The binder, an antibody Fv, covered a surface formed mainly by one helix of a glutaredoxin domain-containing protein from Pentapetalae, along with the flanking loops, a nearby strand and the N-terminal segment.

Target sequence: MDRVAKLASQKAVVIFSKSSCCMCHAIKRLFYEQGVSPAIYELDEDARGKEMEWALTRLGCKPPVPAVFIGGKFVGSANTILTLQLNGSLKNLLKNAGAIWL

Starting design: VH: QVQLLESGGKLVKPGGSLRLSCAASGFTFSNYSMIWIRQAPGKGLEWISYIGGLENNTIYADSLMGRFTISRDNAKNSLYLQMNSLRTEDTAVYYCAREELFIDSSGHWFVELDHWGQGTLVTVSS VL: DIVMTQSPLSLPVTPGEPASISCRSSQSLEISDFGYYLEWYLQKPGQSPQLLIYLASNRFSGVPDRFSGSGSGTDFTLKISRVEAEDAGVYYCMQVYELPDTFGGGTKVEIK

The predicted pose of the binder on its target:
């Protein structure tokens, strides 16, 4: 919990990702289109990436990437983020975390 | 301080259904993965199912696929196990347990089942 | 599911003597070169299981030095160098490498 929580608190939006993952790319683009610049941690380029992927799985993230944290709180993987975008709730989470101003 | 209390265990006939509950207190329930584990009389521990803090992330032991459903209600601090098509081999004490994720001084992750309930007895017999 | 095979099933031990418990997995429990995701638990009579060893060889906080874990790949061992009366109970290995997790069948340690 400690390392993932520390990294997840670095910015208003943090994404654990793999550079080889198509859904990870789509989720990053979604945030960039909202005017948000998330901190990105690419697990397939990190020496400890497999251990962090194991930890994300134990936190309940399925699939383990993309794993999205907003305001230091785990929000979900791709399907959750897309659902929040479609129902309008994502904007409120971003606003509450100070990632956007409106 | 952390408390887990199972309830709902009773005698049921083969083919019947039963729902077990686990009431949690003393911690922020939604932050923790929860696990059901059972122990048949005179036998060892058997891992049954897992639910992450996200209510849709569930995993089951293969031997029980399709008959049991784990769920949680974070507003009520409650964990559930719906058991259907019960068989005599399902007779056991059923425990709920909390999974805590740790990092050691060398920076390596591990898990602990750090708190267990007292268990609730399910007996499946004609 | 990963099958965990534990032996012996029962282990009567004289106080002060060593004990050794074996656990085998149906596949490797290694995640890269960071360790083996195998844990040892002790369930004392009337109590919930408590963690002794994590990552195959690391003692959990507060666990006495007489407990040690070893092994690699698929073969793991828990050793108690000098068994004490309070060590009686059922010992379980448990893989946490992948969900669903699985326990070994248990080893009942009895003090003679």
């Amino acid at each position: 919990m400690d390392r993932v929580a520390k990294l997840a608190s670095q910015k208003a939006v943090v994404i654990f990702s793999k550079s080889s993952c198509c859904m990870c790319h789509a989720i990053k683009r979604l945030f960039y289109e909202q005017g948000v610049s998330p901190a990105i941690y690419e697990l397939d380029e990190d020496a400890r990436g497999k251990e962090m992927e194991w930890a994300l799985t134990r936190l309940g993230c399925k699939p383990p990437v993309p794993a999205v944290f907003i305001g230091g709180k785990f929000v979900g993987s791709a399907n959750t983020i897309l659902t929040l975008q479609l129902n309008g709730s994502l904007k409120n989470l971003l606003k509450n975390a100070g990632a956007i101003w409106l | 301080q952390v408390q887990l209390l199972e309830s709902g265990g009773k005698l049921v006939k083969p083919g019947g259904s039963l729902r077990l509950s686990c009431a949690a207190s003393g911690f922020t329930f939604s932050n923790y993965s929860m696990i059901w584990i059972r122990q048949a009389p005179g036998k060892g521990l058997e891992w049954i199912s897992y639910i992450g803090g996200l209510e849709n992330n569930t995993i089951y032991a293969d031997s029980l696929m399709g008959r049991f459903t784990i769920s949680r209600d974070n507003a009520k601090n409650s964990l559930y196990l719906q058991m259907n098509s019960l068989r005599t081999e399902d007779t056991a004490v059923y425990y709920c347990a909390r999974e805590e994720l740790f990092i050691d001084s060398s920076g390596h992750w591990f898990v602990e089942l750090d708190h267990w309930g007292q268990g609730t007895l399910v007996t499946v017999s004609s | 599911d990963i099958v965990m095979t534990q032996s012996p099933l029962s282990l009567p031990v004289t106080p002060g003597e060593p004990a050794s418990i074996s656990c085998r997995s149906s596949q490797s429990l290694e995640i890269s070169d960071f360790g083996y995701y195998l844990e040892w638990y002790l369930q004392k009579p009337g109590q919930s299981p408590q963690l002794l060893i994590y990552l195959a060889s690391n003692r959990f906080s507060g666990v006495p030095d007489r407990f040690s874990g070893s092994g690699s790949g698929t073969d793991f061992t828990l050793k108690i160098s000098r068994v004490e009366a309070e060590d009686a109970g059922v010992y379980y290995c448990m893989q946490v490498y992948e969900l669903p997790d699985t326990f070994g069948g248990g080893t009942k340690v009895e003090i003679k």

Everything said here about binding comes from computed structures and predicted outcomes, with nothing measured. Binder residues are marked HC (heavy chain) or LC (light chain), and unmarked residues belong to the target. Numbering is sequential along each chain.

At the start, target W54 lay among hydrophobic side chains from both chains, while target R58 formed salt bridges with HC E99 and LC D101.

## Design 1: LC L99W

The edit LC L99W, in CDR-L3, left predicted affinity about the same. The leucine had rested against target R58, and the larger tryptophan reached T57 as well. Elsewhere, HC E55 met G60, but HC L54 left F74 and LC V96 lost its backbone hydrogen bond to R58. Gains and losses may have cancelled, and the starting design was kept.

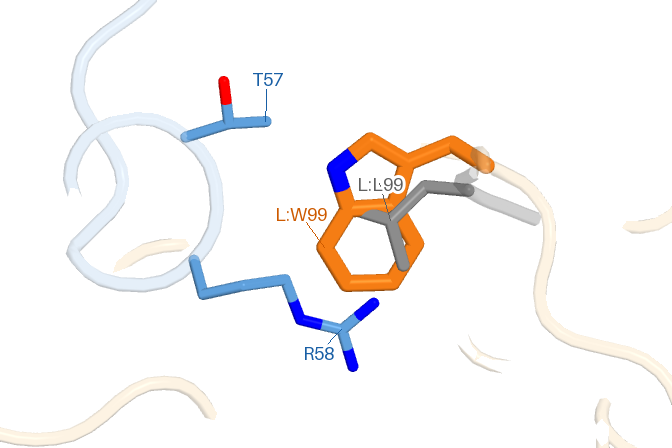
LC L99W beside target T57 and R58, with the old side chain in gray, the new one in orange and target residues in blue. Each close-up shows one of several predicted models, with close polar atoms joined by dashes; only those that persist from model to model count as bonds in the text.

## Design 2: HC F102D and LC Y37R

Pairing HC F102D in CDR-H3 with LC Y37R in CDR-L1 made little difference to predicted affinity. The phenylalanine had only grazed target M1, and the aspartate found no lasting partner. The arginine preserved the tyrosine's contact with W54 and added a salt bridge to E51. Salt bridges often barely repay the cost of displacing water, which may apply here. Neither edit was retained.

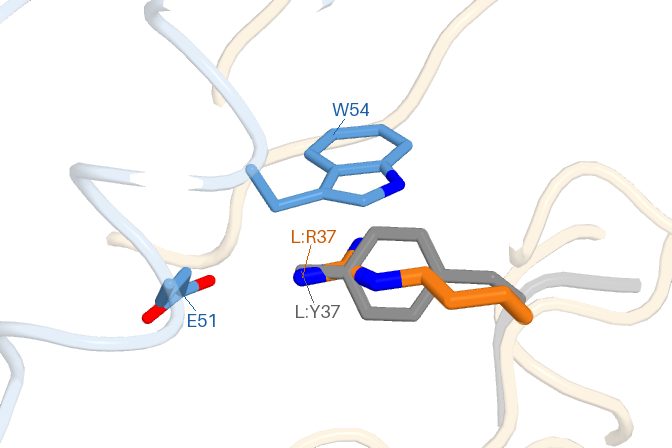
LC Y37R with target E51 and W54.

## Design 3: HC N57R

With HC N57R in CDR-H2, predicted affinity was essentially unchanged. The asparagine had touched target G60 and K62, whereas the arginine touched only K62, a residue of like charge. CDR-H3 picked up contacts with R3, V4 and R48, but other binder contacts with R3, R58 and F74 disappeared, suggesting an even trade. The edit was set aside.

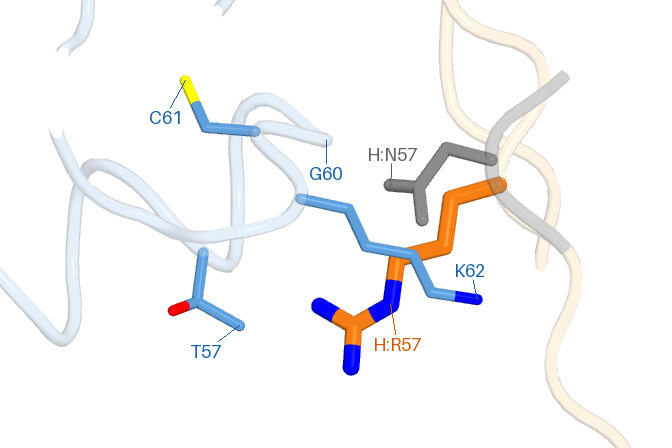
HC N57R near target T57, G60, C61 and K62.

## Design 4: HC V111A and LC I31L

When HC V111A in CDR-H3 was combined with LC I31L in CDR-L1, predicted affinity increased. The valine had touched target W54 and R58, and the smaller alanine touched only W54. The leucine kept the isoleucine's contacts with K50 and W54 and added E51. HC Y50 also settled against R58 and hydrogen-bonded to the G60 backbone, although HC W109 parted from R3 and W54.

The helix may have seated more comfortably with less bulk beside it, but neither edit was tested alone, so the credit cannot be divided. Both were carried forward in the best design so far.

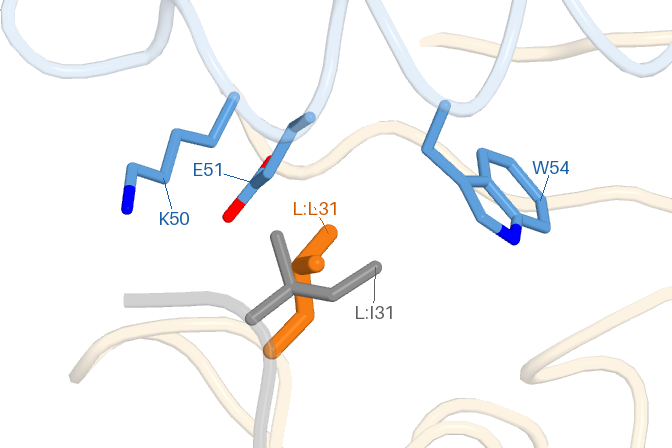
LC I31L alongside target K50, E51 and W54.

## Design 5: HC R98I

HC R98I, at the base of CDR-H3, decreased predicted affinity. The arginine had sat close to target R3, an apparent repulsion, and the isoleucine made no stable contact. However, HC D114 lost its salt bridge to R3, and HC E100 stopped resting against that residue. HC R98 may have positioned these acidic neighbours, a role that could outweigh one unfavorable charge pair. The arginine stayed.

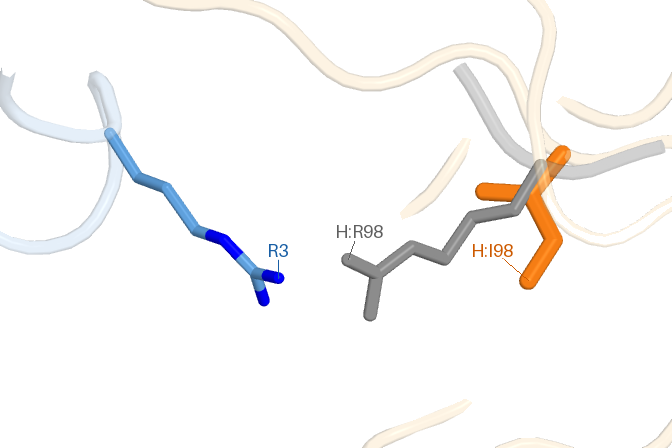
HC R98I and target R3.

## Design 6: HC E100Q and HC A111Q

Two CDR-H3 edits, HC E100Q and HC A111Q, together decreased predicted affinity. The glutamate had lain against target R3 in a salt bridge, and its neutral replacement lost touch with the target. HC Q111 still met W54, as the alanine had. Hydrogen bonds from HC L101 to V4 and from HC N57 to G60 also vanished. The lost charge, crowding beside W54, or both could be responsible, and the pair was dropped.

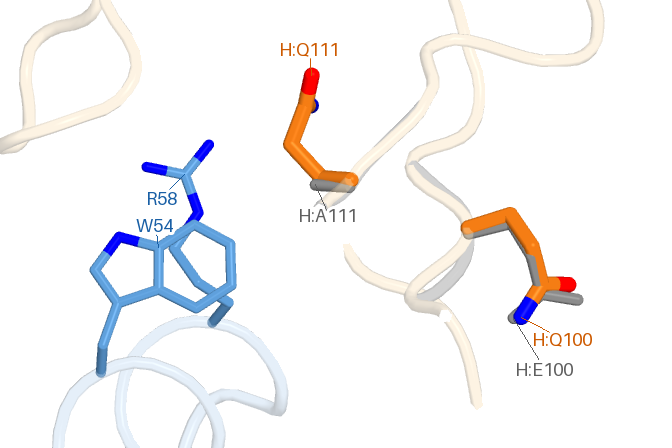
HC A111Q and HC E100Q with target W54 and R58, the old binder overlaid on the new pose.

## Design 7: HC F102Y

After HC F102Y in CDR-H3, predicted affinity held about steady. In the best design so far, the phenylalanine leaned on target M1 and R3. Tyrosine did the same and added a hydrogen bond to R3, while HC N31 met K73. The new bond may simply have replaced one to water. The edit was not kept.

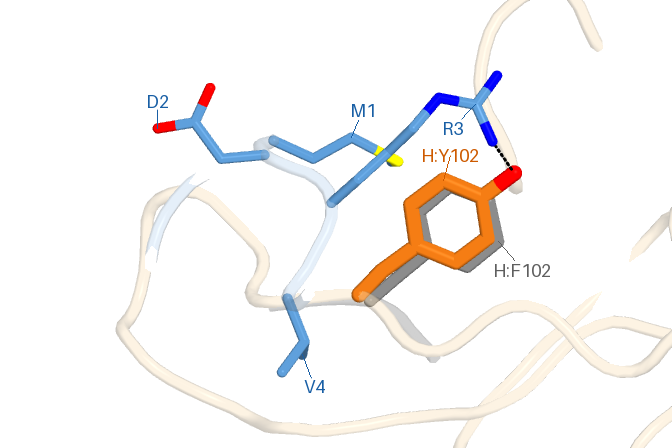
HC F102Y by target M1, D2, R3 and V4.

## Design 8: LC V96A

The CDR-L3 edit LC V96A brought a decrease in predicted affinity. Both residues hydrogen-bonded through their backbone to target W54 and R58, but only valine was large enough to press against W54. With no other contacts changing, the loss of this hydrophobic packing was the likely cause. Valine remained.

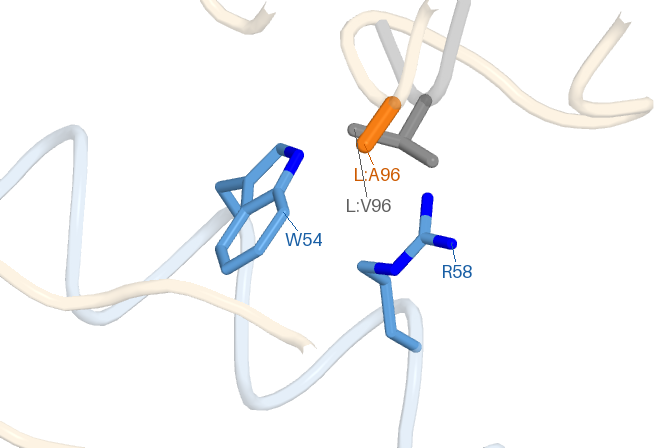
LC V96A next to target W54 and R58.

## Design 9: LC F60S

LC F60S, in CDR-L2, had no clear effect on predicted affinity. The phenylalanine had touched target M1, and the small, polar serine made no lasting contact. Chain termini are often mobile, so this contact may have been worth little. The best design so far stood.

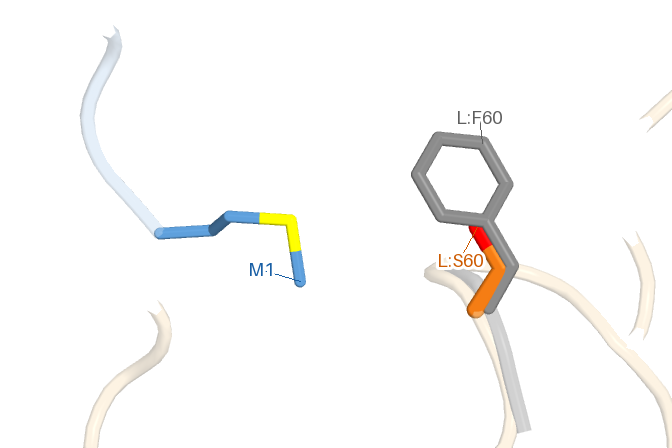
LC F60S and target M1.

## Design 10: HC S105T and HC G107K

With HC S105T and HC G107K in CDR-H3, predicted affinity decreased sharply. The serine had just brushed target M1, and the threonine had no steady partner. The glycine had skimmed R48 and E51, whereas the lysine's backbone hydrogen-bonded to R48. HC N57 lost its bond to G60.

These modest contact changes do not explain so large a drop. The loop may need a backbone shape that only glycine adopts easily, or a positive charge may be unwelcome near R48, but the threonine cannot be excluded. Both edits were discarded.

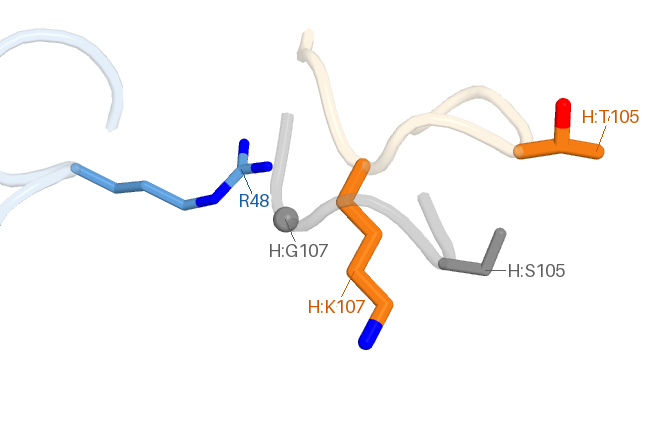
HC G107K and HC S105T near target R48.

## Design 11: HC W109P

HC W109P, also in CDR-H3, decreased predicted affinity. The tryptophan had reached a largely hydrophobic group of target residues, V4, L7, F16, E51, M52 and A55, and its backbone had hydrogen-bonded to E51. Proline, which is smaller and has no backbone NH, lost that bond and touched only E51, W54 and A55. New contacts from HC E55 to F74, S77 and T80 apparently did not compensate, and tryptophan was retained.

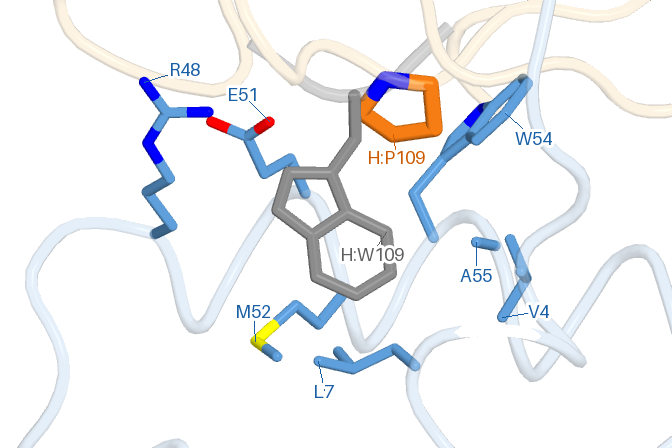
HC W109P among target V4, L7, R48, E51, M52, W54 and A55.

## Design 12: HC E99I

Following HC E99I in CDR-H3, predicted affinity decreased. The glutamate's salt bridge to target R58 was gone, and isoleucine offered no stable contact in its place. CDR-H2 also traded contacts, with HC E55 engaging G60 and C61 while HC Y50 lost its packing against R58 and HC N57 its bond to G60. An arginine enclosed by a binder probably needs its countercharges. The edit was rejected.

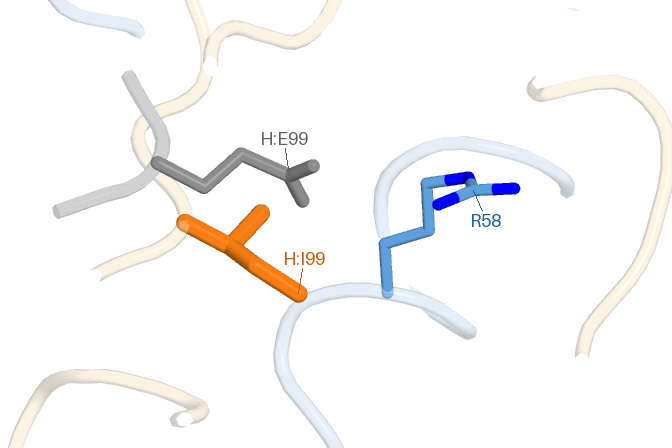
HC E99I and target R58.

## Design 13: HC N31M and HC A111M

Combining HC N31M in CDR-H1 with HC A111M in CDR-H3 led to a decrease in predicted affinity. The asparagine had hydrogen-bonded to the backbone of target G72 and F74, which a methionine side chain could not reproduce. HC M111 kept the alanine's contact with W54, but HC N57 lost its bond to G60 and HC F102 left M1. As in design 6, a larger residue at HC 111 came with the loss of a polar contact, so the cause remained ambiguous. Neither edit went forward.

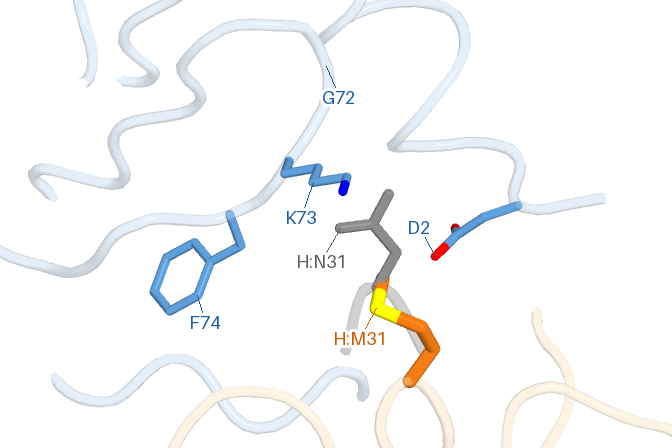
HC N31M with target D2, G72, K73 and F74.

## Design 14: HC G53L

The CDR-H2 edit HC G53L increased predicted affinity. Glycine had offered only a hydrogen bond between its backbone and that of target L59. Leucine preserved this bond and laid its side chain against L59 and F74. Covering that hydrophobic patch probably outweighed the loss of the salt bridge between HC D114 and R3. The edit joined the best design so far.

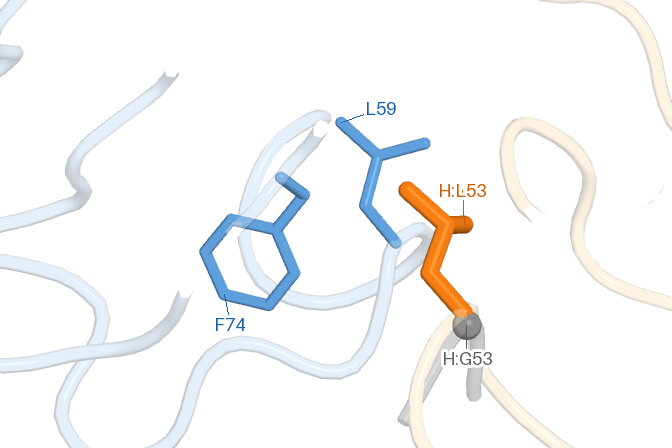
HC G53L beside target L59 and F74.

## Design 15: HC W109I and LC V96I

When HC W109I in CDR-H3 was paired with LC V96I in CDR-L3, predicted affinity decreased. HC I109 kept target E51 and M52 and gained W54, but gave up the tryptophan's contacts with V4, L7 and A55. LC I96 made the same contacts as valine, while HC A111 lost W54. Given design 11, removing the tryptophan was the likelier cause, although extra bulk at LC 96 may have contributed. Both edits were left behind.

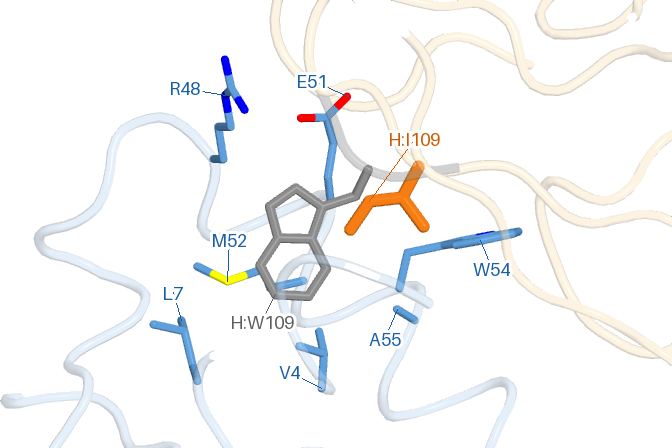
HC W109I among target V4, L7, R48, E51, M52, W54 and A55.

## The final design

Design 14 was the best overall. It carried HC G53L, HC V111A and LC I31L, and its predicted affinity was far higher than at the start.

Final sequence: VH: QVQLLESGGKLVKPGGSLRLSCAASGFTFSNYSMIWIRQAPGKGLEWISYIGLLENNTIYADSLMGRFTISRDNAKNSLYLQMNSLRTEDTAVYYCAREELFIDSSGHWFAELDHWGQGTLVTVSS VL: DIVMTQSPLSLPVTPGEPASISCRSSQSLELSDFGYYLEWYLQKPGQSPQLLIYLASNRFSGVPDRFSGSGSGTDFTLKISRVEAEDAGVYYCMQVYELPDTFGGGTKVEIK

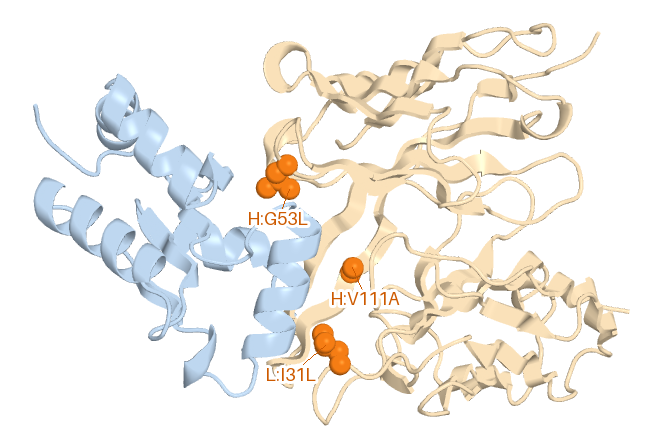
The whole final complex, with the target in pale blue, the binder in pale orange and the side chains that differ from the start as orange spheres.

The predictions favored a binder that surrounded target W54 with hydrophobic side chains and met R58 with the acids HC E99 and LC D101. Around W54, they preferred valine to alanine at LC 96, and favored a small HC A111 together with LC L31. They also favored tryptophan at HC 109, reaching V4, L7 and M52, and leucine at HC 53, covering L59 and F74. Near R3, the charged arrangement of HC R98 and HC E100 appeared worth preserving.

The predictions argued against shrinking HC W109 or LC V96 and against replacing HC R98 or HC E99 with a hydrophobic residue. Paired edits raised less certain warnings about long side chains at HC 111, losing HC N31 and, with the largest penalty, altering HC S105 and HC G107. Extra polar contacts from LC 37 or HC 102 came with no clear predicted gain.